User: What is the starting design, and how does it sit on its target?

Target, ATP synthase subunit delta from a Marinimicrobia bacterium: MQSNYKYAKTLFDLSKQTNSVNKIKNELKAVAYLYNKVSAFRLVLITKRINAENKSNIICNALNKFEPLIVEFVLILIKNNQTNNLLDIIMRFNNMCSADSNMNKISVTTASKLNDSQLDNIANIIYSKIGFKPEIDQFTDSELIGGIKLRIGNKIFDNSVSYQINQLKKTLHNM

Starting binder, 67 residues: MSLDFETPEEYERYLIALAYFLEAAAMKALYKESGDDPEEFEEFAAALQRATKRFQREAFPDVEDED

Model: The minibinder lays two helices against a largely helical surface. Its L18, F21, L22, A25, A29 and L30 cover a mostly nonpolar strip including target L34, F41, I50, I58 and A62, while its N-terminal loop reaches target K65. All structures and binding outcomes here are computed predictions, not measurements.

User: What does mutating the binder with S2Q/L3Y do?

Model: This variant is predicted to bind far worse than the start, with no reliable pose. Binder L3 normally nestles against target E27, K65 and F66, where tyrosine may be too bulky, though S2Q could contribute.

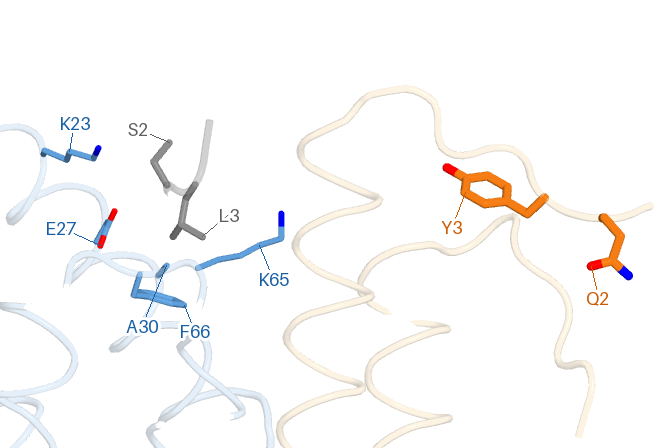
S2Q/L3Y overlaid on the earlier pose near target E27, K65 and F66, with old side chains gray, new ones orange and target residues blue. These views use one predicted model apiece and draw its polar contacts as dashes; a bond that most other predictions lack is treated as absent in the text.

User: What about Y14E/A29L/F55L?

Model: It is expected to hurt badly, and no dependable pose emerges. The binder gives up aromatic rings against target K65 and Y33, and leucine may crowd target I50 where alanine fits.

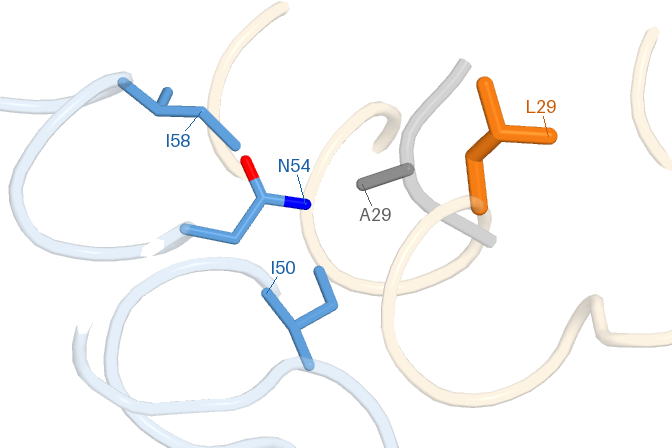
A29L overlaid on the earlier pose near target I50, N54 and I58.

User: And Y14D/L18V/L22F?

Model: Predicted binding is much worse, with the placement uncertain. Both binder leucines meet target A62, so shortening one and enlarging the other plausibly spoils the fit. The ring against target K65 also goes.

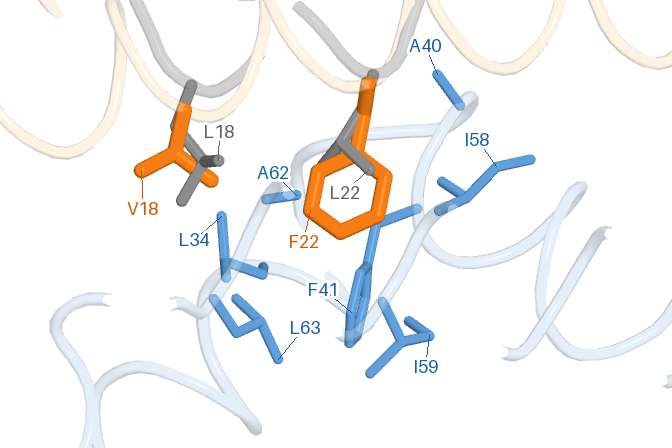
L18V/L22F near target L34, F41 and A62.

User: How does L18S/F21I/E33A fare?

Model: The variant is predicted to bind far worse and lacks a credible pose. Serine probably cannot replace leucine's nonpolar cover of target L34 and A62, and the ring over target N61 disappears too.

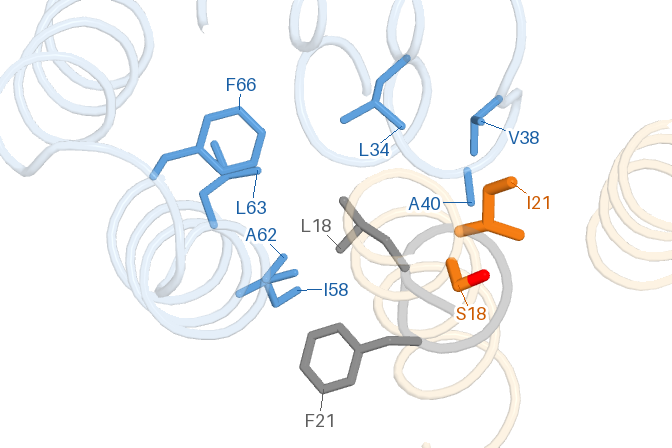
L18S/F21I overlaid on the earlier pose near target L34, I58 and A62.

User: What happens with S34N/F41N?

Model: This pair is expected to help and becomes the running best. Neither original residue steadily touches the target, but binder N34 hydrogen-bonds to target R49, while N41 stays clear. Binder E33 also gains a bond to target N51, although S2 loses its bond to target K65. Neither mutation can be credited alone.

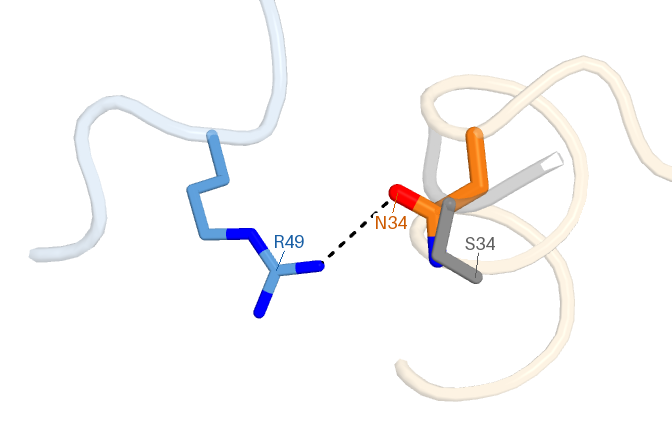
S34N beside target R49.

User: On that background, what about L3T/A26H/E33D?

Model: It is expected to hurt severely, leaving no reliable pose. Binder A26 lies close to target L43, V44, I50 and I58, perhaps with no room for histidine. The other mutations shorten side chains contacting target F66 and N51.

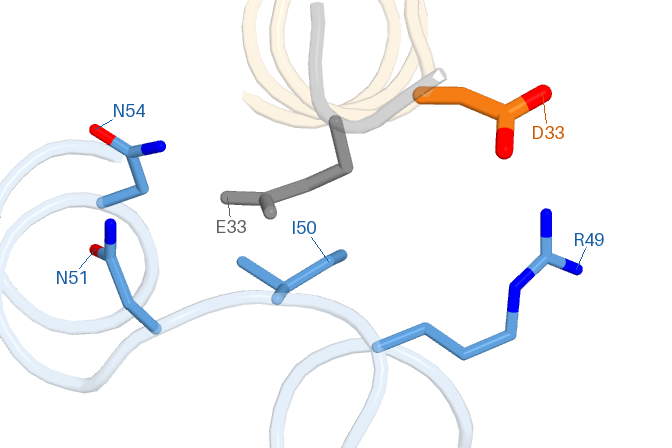
E33D overlaid on the earlier pose near target R49, I50, N51 and N54.

User: And F21Y/D62R?

Model: The variant is predicted to bind worse. Binder Y21 keeps its packing on target N61 and A62 and adds a hydrogen bond to N61, while position 62 stays off the target. Binder F55, A59 and F60 lose contacts, which may outweigh that bond.

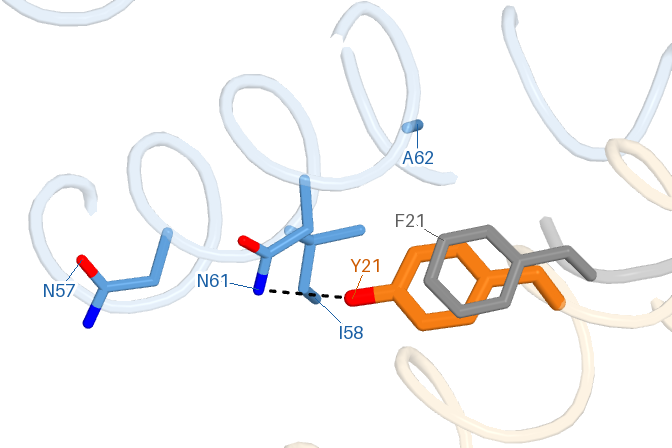
F21Y near target N61 and A62.

User: What does A25R/K32E/D62R do?

Model: Predicted binding is better, making this the running best. Binder R25 retains the contact with target I58 and reaches N57 with a hydrogen bond. Binder E32, replacing a lysine with no steady contact, takes over from E33 in bonding to target N54. R62 makes no lasting contact, so the polar links are the likelier explanation.

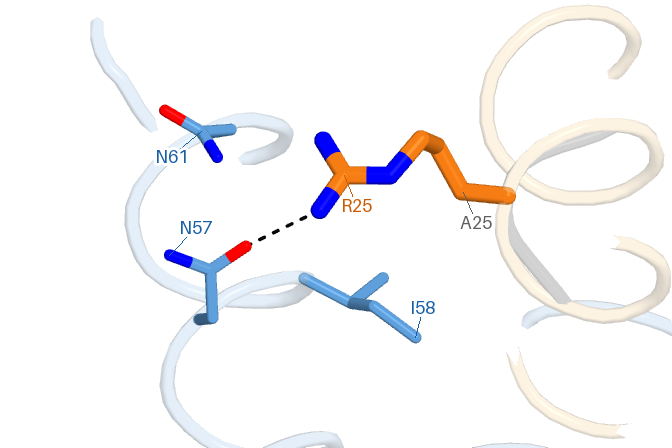
A25R near target N57, I58 and N61.

User: How about Y11G/A19V/L30E?

Model: These are expected to hurt greatly, and the pose is unresolved. Binder L30 rests on target R49 and I50, and a charge probably suits the isoleucine poorly. Glycine may also loosen the helix, and valine may crowd target V38.

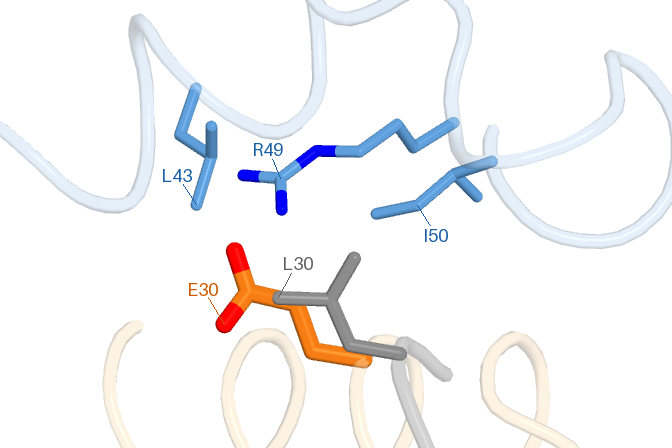
L30E overlaid on the earlier pose near target L43, R49 and I50.

User: And E33S/A59Q?

Model: This variant is predicted to bind much worse. Binder S33 only grazes target R49, losing glutamate's contacts with I50 and N51. Binder 59 trades its backbone bond to target K65 for a bond to target Y33. Binder R25 and E32 both lose their hydrogen bonds, suggesting a wider disturbance.

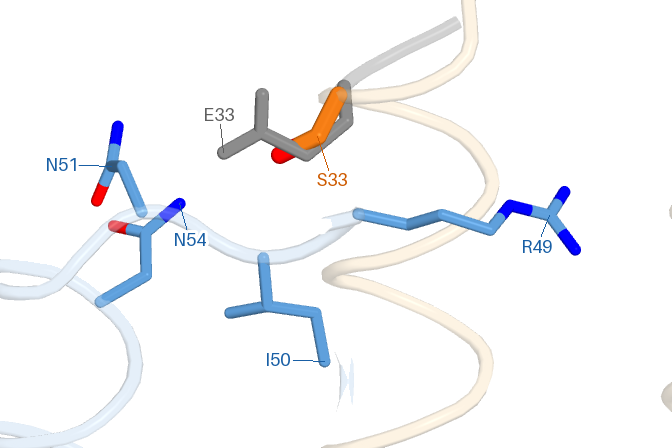
E33S near target R49, I50 and N51.

User: What about A26S/E33N?

Model: The pair is expected to hurt sharply, with no trustworthy pose. Binder 26 gains a hydroxyl in nonpolar surroundings, which may be costly, and 33 loses reach toward target N51.

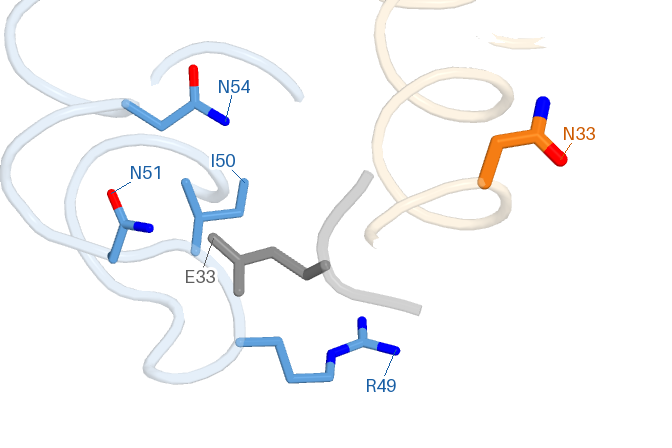
E33N overlaid on the earlier pose near target I50, N51 and N54.

User: What comes of F21D/A26E?

Model: It is predicted to bind far worse, and its placement is unclear. Both mutations put carboxylates by nonpolar target residues, A62 and I58 respectively, where shedding water would probably go uncompensated.

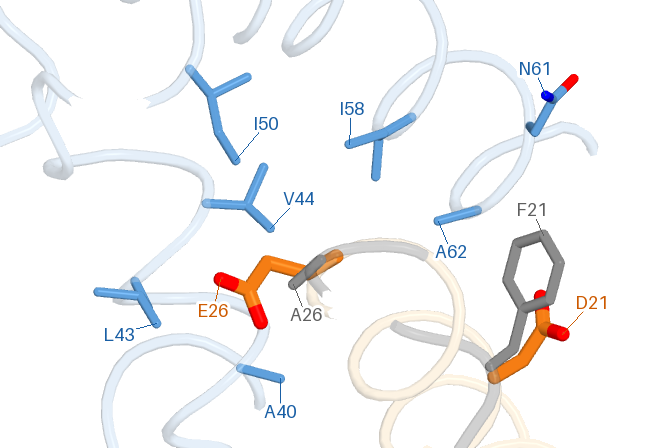
F21D/A26E near target L43, I58, N61 and A62.

User: And F5L/F21Q?

Model: Predicted binding is again much worse. Binder L5 loses phenylalanine's contact with target K65, and Q21 keeps target A62 but loses N61. The bonds from binder R25 and E32 vanish too, so the rings may help hold the helix in position.

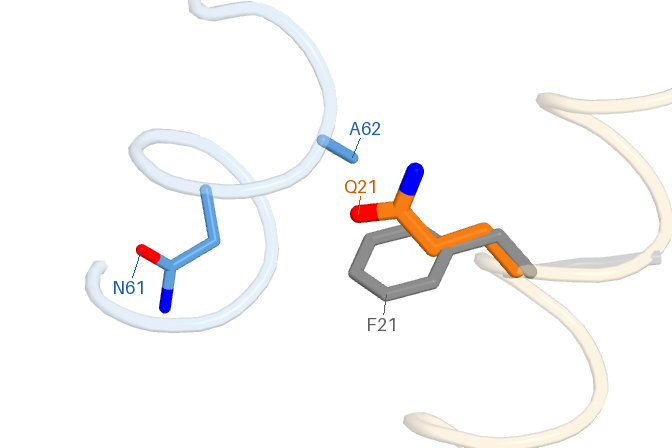
F21Q near target N61 and A62.

User: How does A29S/E32R do?

Model: It is expected to hurt badly, without a reliable pose. Serine puts a polar group against target I50, and arginine cannot accept a hydrogen bond from target N54 as glutamate can. Either could matter.

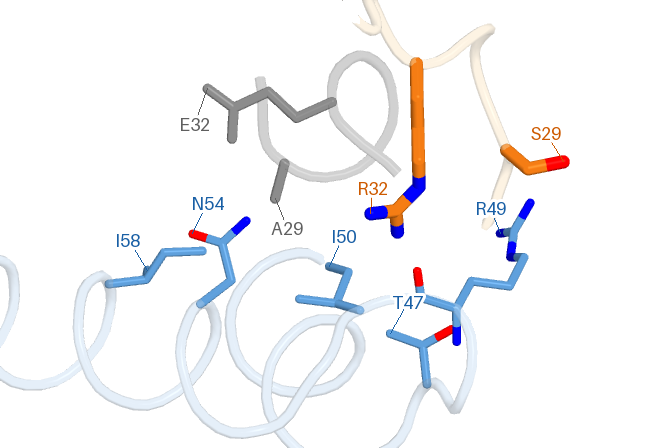
A29S/E32R overlaid on the earlier pose near target I50 and N54.

User: What about F21Y/E33A?

Model: This variant is predicted to bind better and becomes the running best. Binder Y21 covers target N61 and A62 as phenylalanine does, while A33 gives up the contacts with target I50 and N51 and just brushes R49. The contacts do not explain the gain. Both mutations appear earlier in losing variants, so their context evidently matters.

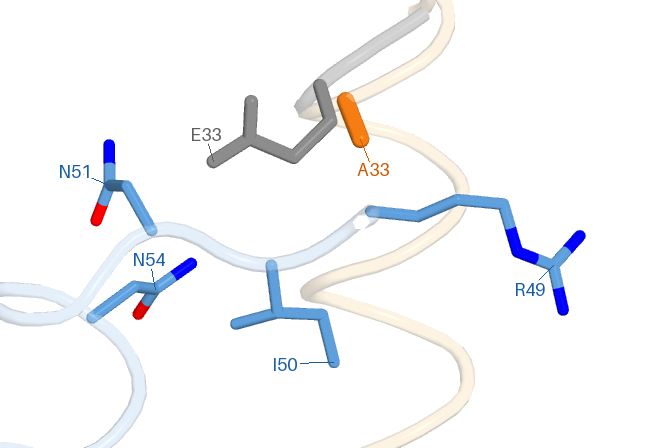
E33A near target R49, I50 and N51.

User: From there, what does Y11D/E32R do?

Model: It is expected to hurt greatly. The binder adopts a different pose, with position 32 bonding to target Y33 instead of N54, and position 11 losing its faint contact with target A30. Both variants containing E32R fare poorly, though neither isolates it.

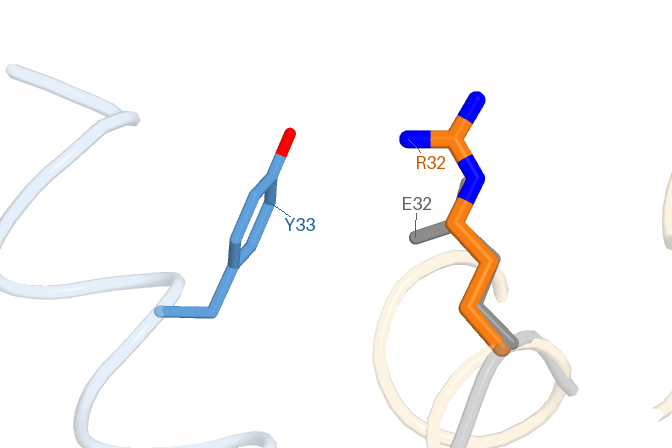
E32R near target Y33, with the old binder overlaid on the new pose.

User: And S2G/F44I?

Model: Predicted binding is about the same, so the running best stands. Binder 2 bonds to target K65 through its backbone, which glycine preserves, and binder 44 has no steady contact before or after.

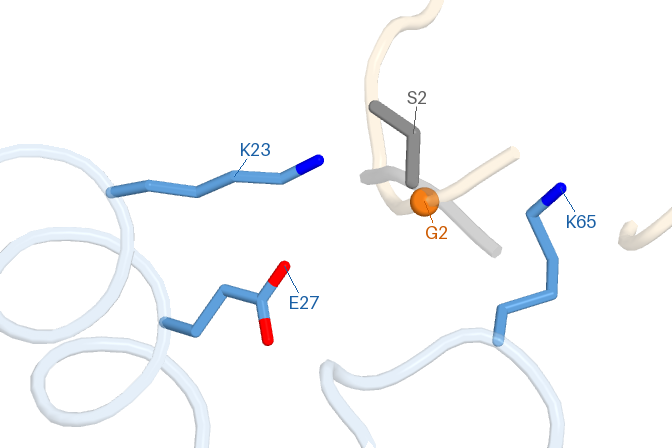
S2G near target K23, E27 and K65.

User: What about L3R/R25H/A59Y?

Model: The variant is predicted to bind far worse. Binder R3 only skims target K65 and P68, abandoning leucine's seat by E27 and F66. Binder H25 keeps target I58 but loses the N57 bond, and Y59 touches target K65 without the backbone bond. The E32 bond to target N54 also goes.

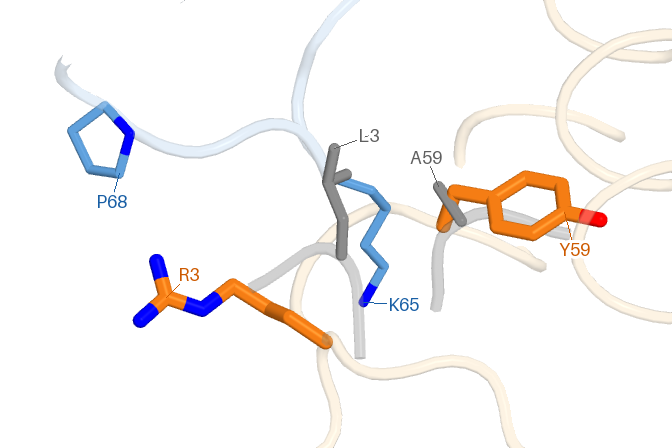
L3R/A59Y near target K65 and P68, with the old binder overlaid on the new pose.

User: Which design is best overall?

Model: The one carrying F21Y/A25R/K32E/E33A/S34N/F41N/D62R is predicted to bind far better than the start, with a confidently modelled interface.

Final binder: MSLDFETPEEYERYLIALAYYLEARAMKALYEANGDDPEENEEFAAALQRATKRFQREAFPRVEDED

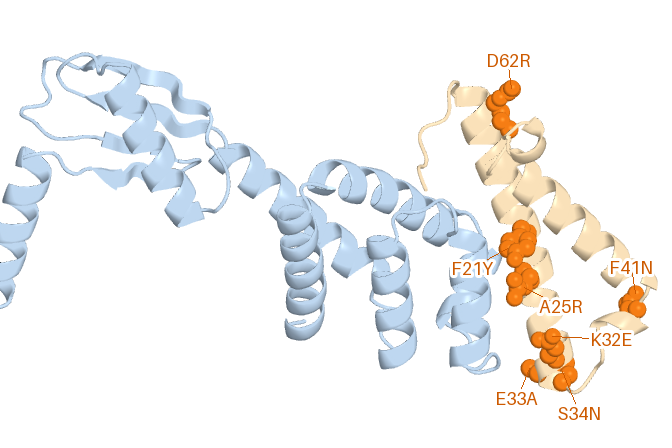
The final complex, with the target pale blue, the binder pale orange and side chains that differ from the start as orange spheres.

User: So what does this target want from a binder?

Model: The predictions favor a close nonpolar fit with polar contacts alongside, although grouped mutations make each preference an inference. Binder L18 and L22 cover target L34, F41 and A62, an aromatic ring at 21 lies over target N61 and A62, and A29 and L30 meet target I50. Long polar side chains, binder R25 and E32, reach target N57 and N54. Around target K65, the favored designs keep binder L3, F5, Y14 and A59.

Binder positions 2 and 44 appear tolerant, and 33 need not hydrogen-bond. The predictions disfavor bulk or polarity replacing the alanines at binder 26 and 29, carboxylates on the nonpolar strip, smaller residues at 18 or 21, and arginine at 32.